Antibody variants against very short patch repair endonuclease

A tryptophan, next to a phenylalanine on a strand flanked by acidic helices, marks this site on very short patch repair endonuclease. The binder is an antibody Fv. Every structure and outcome here comes from prediction, and none has been measured.

Target: MDKLTPEQRHKNMQAVKSKDSKIELLLRQELWKRGLRYRKNTKSVFGHPDIAFIGKKVAVFCDSEFWHGYDWERRKTDIKSNKDFWISKIERNMARDREVNEYLSAHGWKVLRFWGKQIEKDAAGCADIIEDEVMGNG

Starting design: VH: EVQLVQSGAEVKKPGSSVKVSCKASGGDSGFVGFSWVRQAPGQGLEWMGGIVLIYLTANYAQKFQGRVTITADESTSTAYMELSSLRSEDTAVYYCARYDLLLKQAASWGQGTLVTVSS VL: NFMLTQPHSVSESPGKTVTISCTRSSGRFRKLSLYWYQQRPGSAPTTVIYRADKRPSGVPDRFSGSIDSSSNSASLTISGLKTEDEADYYCQSGEGALRNIVFGGGTKLTVL

A model of the two together, with the target as the first chain:
């Protein structure tokens, strides 16, 4: 029995995107309050970071737990329908995340990734870490 | 309260490799990392490298680049350090330390693992 | 990259105050990556200061940390010295999340 119709699947995906946008906005608002000026959704940087400080070579990713494999070995067993599709998709995302990290690091970038829940729980703490990397202590 | 338990002492011959494990318990699975630090007899603490679990990306001290490999298994909260091409001067106690990378808690230290390299 | 320099040893009497310095050779201390560790003979290190000036739970408030930007040095201060404070003390600095971490050479504190 199909658990979701195409229309229900579309609405669920829209809800996920809306939550991810709110999480990213929380972090961007903290950065804005501190006077940190960044470029958002930059396609010119490999991996398309959600936030980039191009001159300082700091790339920031706001990772959704669902899409990027938070606690993956445990959560992998929680998937109820379309297992092969979702497992394959999430594992490809995780592999690409590692590829992006390696590429950017090899080219002098400082890569920061924060889980959505970490941003929700403490956006100011995440911004402290970003500010430290961007400003440097010298 | 986080506790780190490391694998037991090892005696190794020159030219071989050693792999030390460090299992964390009692901690949150948040944004964390592990450092590996060694201490030769009568000497100070020396950073070897570290790994940030969310990225599974390791950084190494220049001195150990090419000889050390640091990995982690997030599902078991265990970090590993493998040091190759062992020499007598690699005789040391090897420590792991676990860091809260959102900086809300202090670093926790393992009990240490003595590695002795002798012919 | 950079070095951290500590005095080899310091000594002071019980009840007095001691300050252990840690000087960074290049670049400024990052407050978020500055740690102090205590190590007693035969034991693993324990953290006594993190984030330059924060005490972990269980560390007495007579332990404090500070940074002096003008001399590019960090300090661990222990007031009301007790014989149990006799240990080696190490500072640690770095350049971000587990990158370019350096330890100072350590300072042996003797309480006599």
């Amino acid at each position: 029995m199909d658990k979701l119709t195409p229309e229900q699947r579309h609405k669920n995906m829209q809800a996920v995107k809306s939550k991810d946008s709110k999480i990213e906005l929380l972090l961007r608002q903290e950065l804005w309050k501190r006077g940190l000026r960044y470029r958002k959704n930059t396609k010119s940087v490999f991996g398309h970071p959600d936030i980039a400080f191009i001159g300082k070579k700091v790339a920031v990713f706001c990772d959704s737990e669902f899409w990027h494999g938070y606690d993956w070995e445990r959560r992998k067993t929680d998937i109820k329908s379309n297992k092969d599709f979702w497992i394959s998709k999430i594992e490809r995302n995780m592999a690409r995340d590692r590829e992006v990290n390696e590429y950017l690091s090899a080219h002098g970038w400082k890569v920061l990734r924060f889980w959505g829940k970490q941003i929700e729980k403490d956006a100011a703490g995440c911004a402290d870490i970003i500010e430290d990397e961007v400003m440097g202590n010298g | 309260e986080v506790q780190l338990v490391q694998s037991g002492a090892e005696v190794k011959k020159p030219g071989s490799s050693v792999k030390v494990s460090c299992k964390a318990s009692g901690g949150d699975s948040g944004f964390v990392g592990f450092s590996w630090v060694r201490q030769a007899p009568g000497q100070g603490l020396e950073w070897m490298g570290g790994i940030v679990l969310i990225y599974l990306t390791a950084n190494y001290a220049q001195k150990f680049q090419g000889r050390v490999t640091i990995t982690a298994d997030e599902s078991t909260s265990t970090a590993y350090m493998e040091l190759s091409s062992l020499r007598s001067e690699d005789t040391a106690v090897y420590y792991c330390a676990r860091y809260d990378l959102l900086l809300k808690q202090a670093a926790s230290w393992g009990q240490g693992t003595l590695v002795t390299v002798s012919s | 990259n950079f070095m951290l320099t500590q005095p080899h040893s310091v000594s002071e009497s019980p009840g007095k105050t001691v300050t252990i310095s840690c000087t960074r050779s290049s670049g400024r201390f990052r407050k978020l990556s500055l740690y102090w560790y205590q190590q007693r003979p035969g034991s693993a290190p324990t953290t006594v200061i993190y984030r330059a000036d924060k005490r972990p739970s269980g560390v007495p408030d007579r332990f404090s940390g500070s940074i002096d930007s003008s001399s590019n040095s960090a300090s661990l201060t222990i007031s009301g010295l007790k014989t149990e404070d006799e240990a080696d003390y190490y500072c640690q600095s770095g350049e971000g999340a587990l990158r370019n971490i350096v330890f100072g050479g350590g300072t042996k504190l003797t309480v006599l």

Binder residues carry H: or L: for the heavy or light chain, and target residues have no prefix. Numbering is sequential along each chain.

Round 1 makes H:T57Q, L:R28Y and L:R30K in the starting design, the first parent. Of the old residues, only L:R30 holds a steady contact, a salt bridge to D132. The set scores level with the parent and is not kept. The variant cannot be placed reliably, so whether lysine preserves the bridge is unknown.

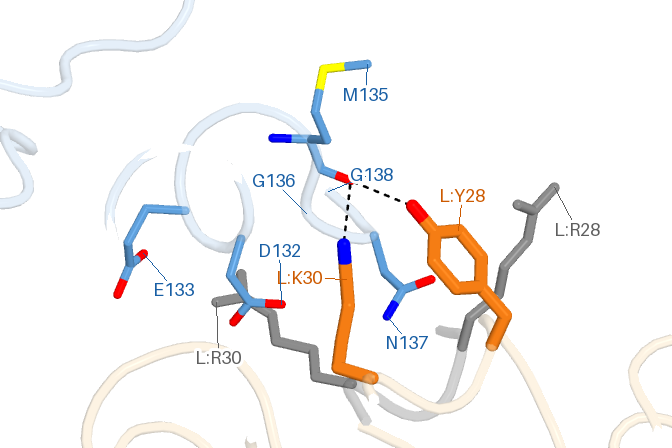
L:R30K and L:R28Y near D132, E133 and N137, with old side chains gray, new ones orange and target residues blue. These views use one predicted model apiece and draw its polar contacts as dashes; the text counts only contacts that most of the models share.

Round 2 combines H:L56T, H:K104S and L:R99T. H:L56 has no regular partner, while H:K104 pairs with D122 and L:R99 with E133. The combination is predicted to be damaging. Its pose is uncertain; losing the salt bridges is a plausible cause, but no single substitution can be blamed.

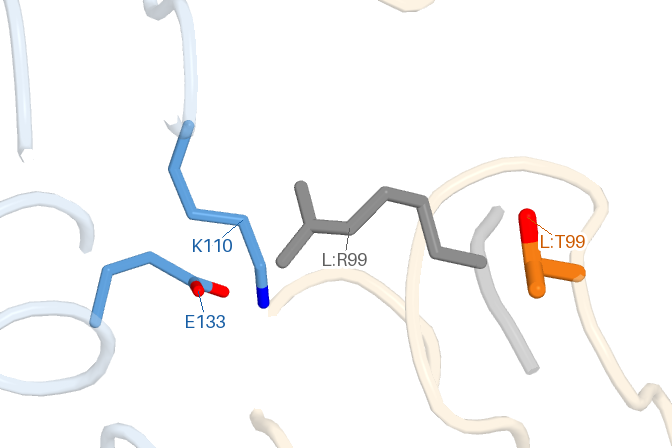
L:R99T beside K110 and E133.

Round 3 tries L:R30Y alone, replacing the CDR-L1 arginine that pairs with D132. It scores below the parent. No dependable pose emerges, though a neutral ring probably suits this acidic helix end less well than a positive charge does.

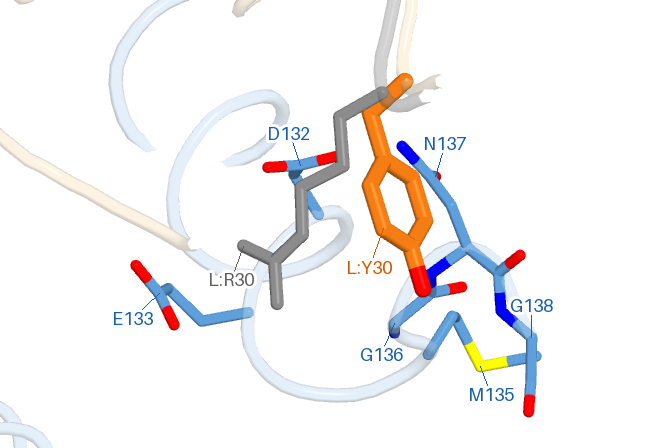
L:R30Y overlaid on the parent's pose, near D132 and E133.

Round 4 makes H:G30L in CDR-H1, where glycine only grazes Q118. The substitution is predicted to be tolerated, and the parent stays. Leucine lies against Y70, W115 and Q118, while L:R30 adds packing on D132 and L:R99 on K110. The contacts do not explain why this brings no gain.

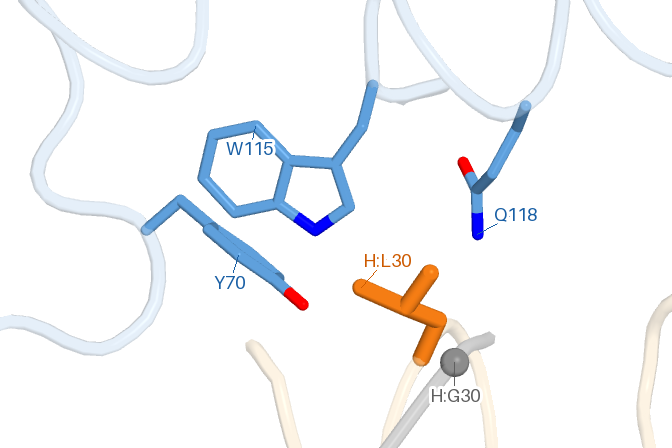
H:G30L with Y70, W115 and Q118.

Round 5 makes H:I54R in CDR-H2, where isoleucine rests on R113. The variant scores above the parent and replaces it. Arginine lies along R113 and W115 and forms a salt bridge with D63; elsewhere, L:R99 gains packing against K110. The long side chain seems to preserve packing while delivering a charge to the aspartate, outweighing any repulsion from R113.

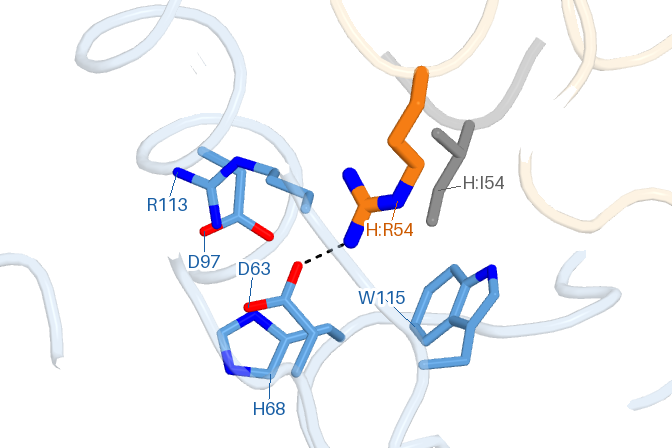
H:I54R among D63, R113 and W115.

Round 6 brings together H:T57Q, L:L32I and L:R51N. In the parent, H:T57 hydrogen bonds to S105, L:L32 sits against D128, I129 and D132, and L:R51 brushes D128. The result is about even, and the set is left behind. Isoleucine keeps leucine's partners, glutamine only skims S105 and V111, asparagine has no lasting contact, and H:L102 leaves F114. The lost contacts may contribute little, or the effects may offset each other.

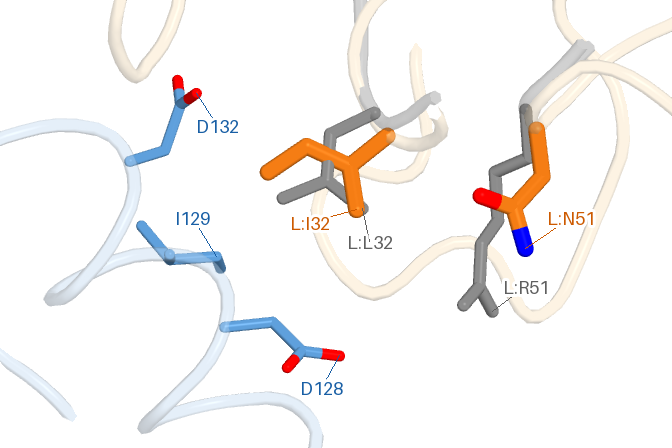
L:L32I and L:R51N near D128, I129 and D132.

Round 7 tests H:F31M, L:R30F and L:A97Y. H:F31 touches F114, L:R30 pairs with D132, and the L:A97 backbone hydrogen bonds to E133. Together they are predicted to be damaging. Methionine still meets F114, tyrosine keeps the backbone bond and reaches L112, and phenylalanine covers D132, G136 and N137. L:R28 gains hydrogen bonds to M135 and N137, while H:Y55 loses its packing on V111. The missing D132 salt bridge is a likely cost, consistent with round 3, but it is not isolated here.

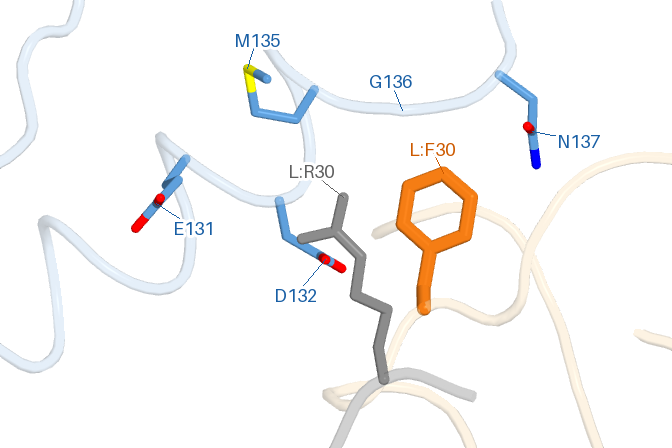
L:R30F near D132, G136 and N137.

Round 8 makes L:L32W, at the leucine lying on D128, I129 and D132. This scores below the parent. Tryptophan retains D128 and I129 but loses D132, suggesting that its bulky ring fits this helix face less well than a compact aliphatic chain.

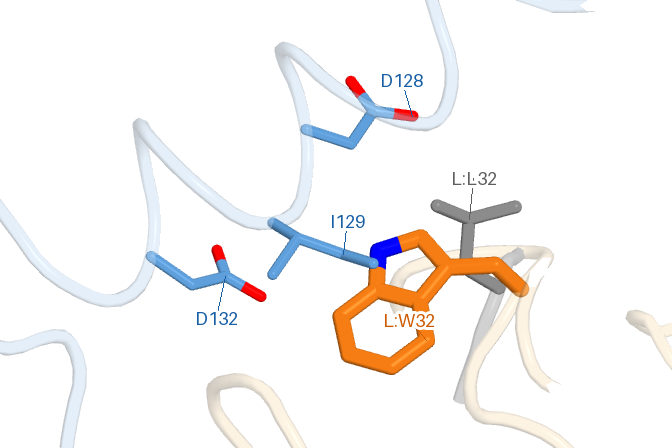
L:L32W by D128, I129 and D132, with the parent overlaid on the variant's pose.

Round 9 makes H:Y55I in CDR-H2. The tyrosine contacts V111 and L112 and hydrogen bonds to the V111 backbone. The substitution is predicted to be advantageous and is carried forward. Isoleucine nestles among N101, V111 and R113, its backbone hydrogen bonding to N101, and L:R99 no longer has its charge close to that of K110. A smaller, branched side chain may let the loop settle between helix and strand.

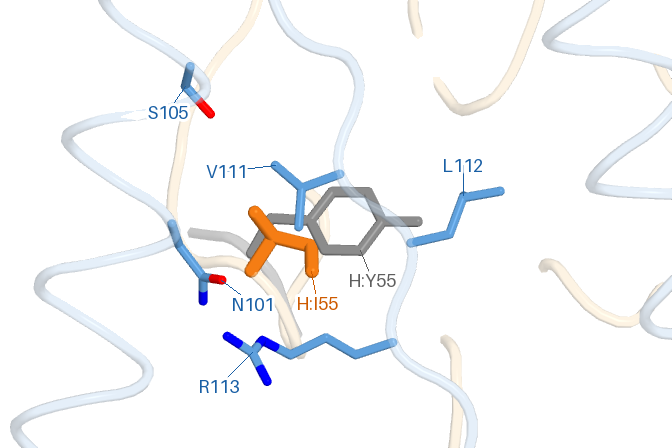
H:Y55I with N101, V111, L112 and R113.

Round 10 tries L:A97T in CDR-L3, where alanine bonds to E133 through its backbone. It is predicted to be tolerated but is not retained. Threonine keeps that bond and adds a side-chain hydrogen bond and packing with E133. The new polar contact may only repay the cost of displacing water.

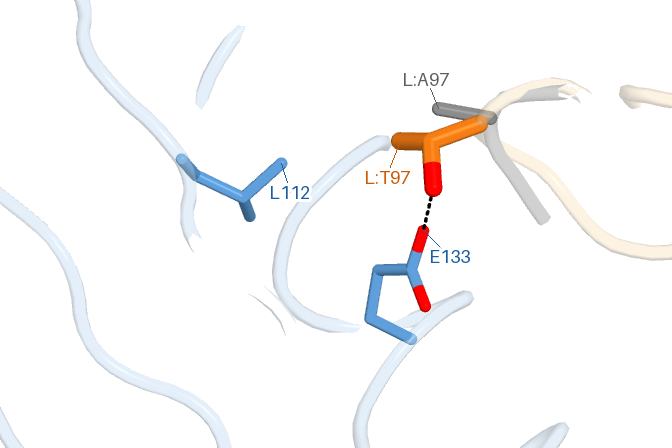
L:A97T beside L112 and E133.

Round 11 makes H:R54L, replacing the arginine that bridges to D63 and lies along R113 and W115. The variant scores below the parent. Leucine keeps both packing partners but cannot pair with D63, and a new salt bridge from L:R30 to E133 does not compensate. Packing alone therefore seems not to account for arginine's advantage.

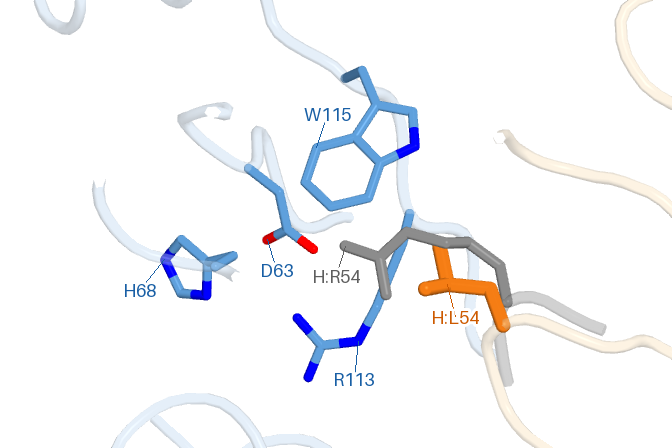
H:R54L among D63, R113 and W115.

Round 12 combines H:F31Y, H:Y99H and L:A97I. H:F31 rests on F114, H:Y99 has no stable target contact, and L:A97 has its backbone bond to E133. Predicted to be advantageous, this variant becomes the parent. H:Y31 stays on F114 and hydrogen bonds to the R113 backbone, L:I97 adds packing on I129 and E133, and H:H99 remains without a partner. H:T57 settles against N101 and E102, while H:L102 leaves F114. Either the hydroxyl or the added nonpolar surface could help, but the credit belongs to the set.

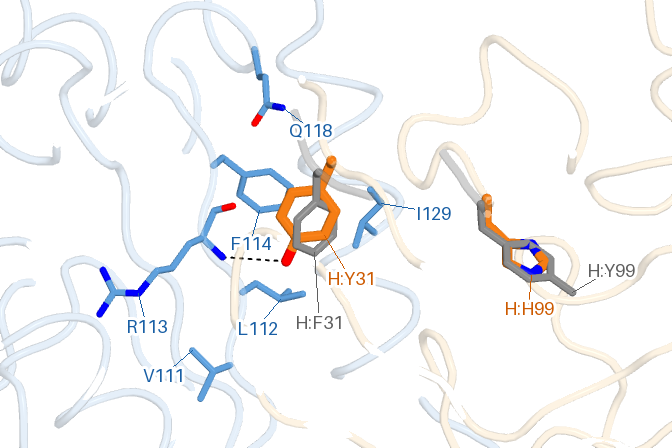
H:F31Y and H:Y99H, shown with R113, F114 and I129.

Round 13 makes L:R51H in CDR-L2, where the arginine now has no persistent contact. The variant scores about the same, so the parent stands. Histidine does not engage the target either, which probably explains the indifference.

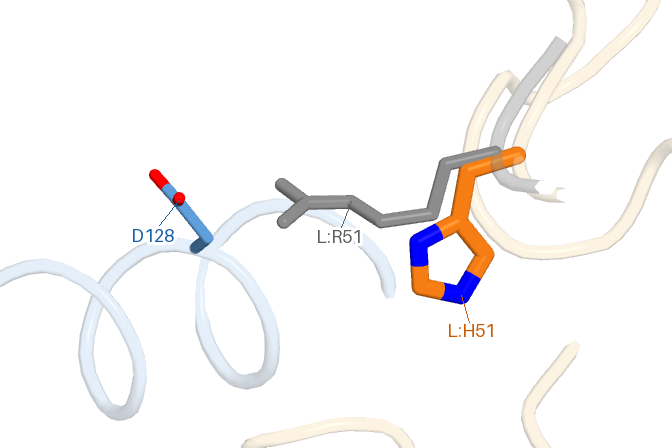
L:R51H near D128.

Round 14 tries H:R54Y, again at the arginine that meets D63, R113 and W115. The substitution is predicted to be damaging. Tyrosine keeps the packing and hydrogen bonds to D63. H:S75 reaches E73 and H:L102 regains F114, but H:T57 loses packing on N101 and E102, as does L:I97 on E133. A neutral hydrogen bond appears a poor replacement for the salt bridge, and the ring may also shift the pose.

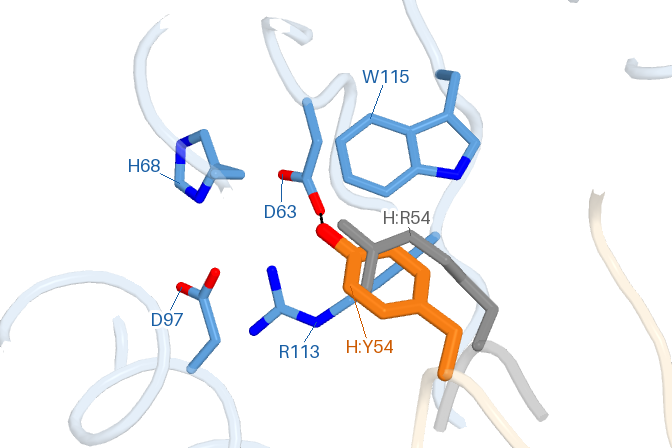
H:R54Y with D63, R113 and W115.

The best design of the series is the round 12 variant, carrying H:F31Y, H:I54R, H:Y55I, H:Y99H and L:A97I. It scores far above the start, and its interface is predicted with confidence.

Final design: VH: EVQLVQSGAEVKKPGSSVKVSCKASGGDSGYVGFSWVRQAPGQGLEWMGGIVLRILTANYAQKFQGRVTITADESTSTAYMELSSLRSEDTAVYYCARHDLLLKQAASWGQGTLVTVSS VL: NFMLTQPHSVSESPGKTVTISCTRSSGRFRKLSLYWYQQRPGSAPTTVIYRADKRPSGVPDRFSGSIDSSSNSASLTISGLKTEDEADYYCQSGEGILRNIVFGGGTKLTVL

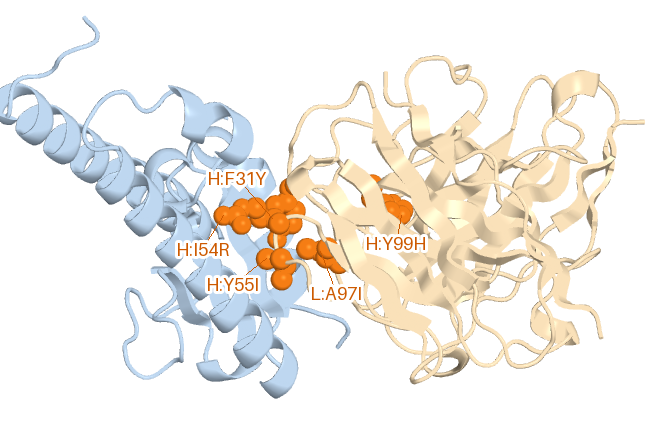
The final complex, with the target pale blue, the binder pale orange and side chains that differ from the start as orange spheres.

On the target's strands, the predictions favor arginine at H:54, long enough to lie along R113 and W115 and charged to pair with D63. Next to it, they prefer isoleucine to tyrosine at H:55, against N101 and V111 through R113, with H:T57 hydrogen bonding to S105. Tyrosine at H:31 offers a ring for F114 and a hydroxyl for the R113 backbone, though it and L:I97 are supported only as part of a set.

On the acidic helix, the favored design surrounds I129 with the aliphatic side chains of H:L101, H:L102, L:L32 and L:I97, while L:R30 and L:R99 supply positive charge for D132 and E133. The predictions argue against uncharged residues at H:54, aromatics at L:30, tryptophan at L:32, and the set that strips the charges from H:104 and L:99. Extra contact alone, as with H:G30L or L:A97T, is not enough to improve predicted binding.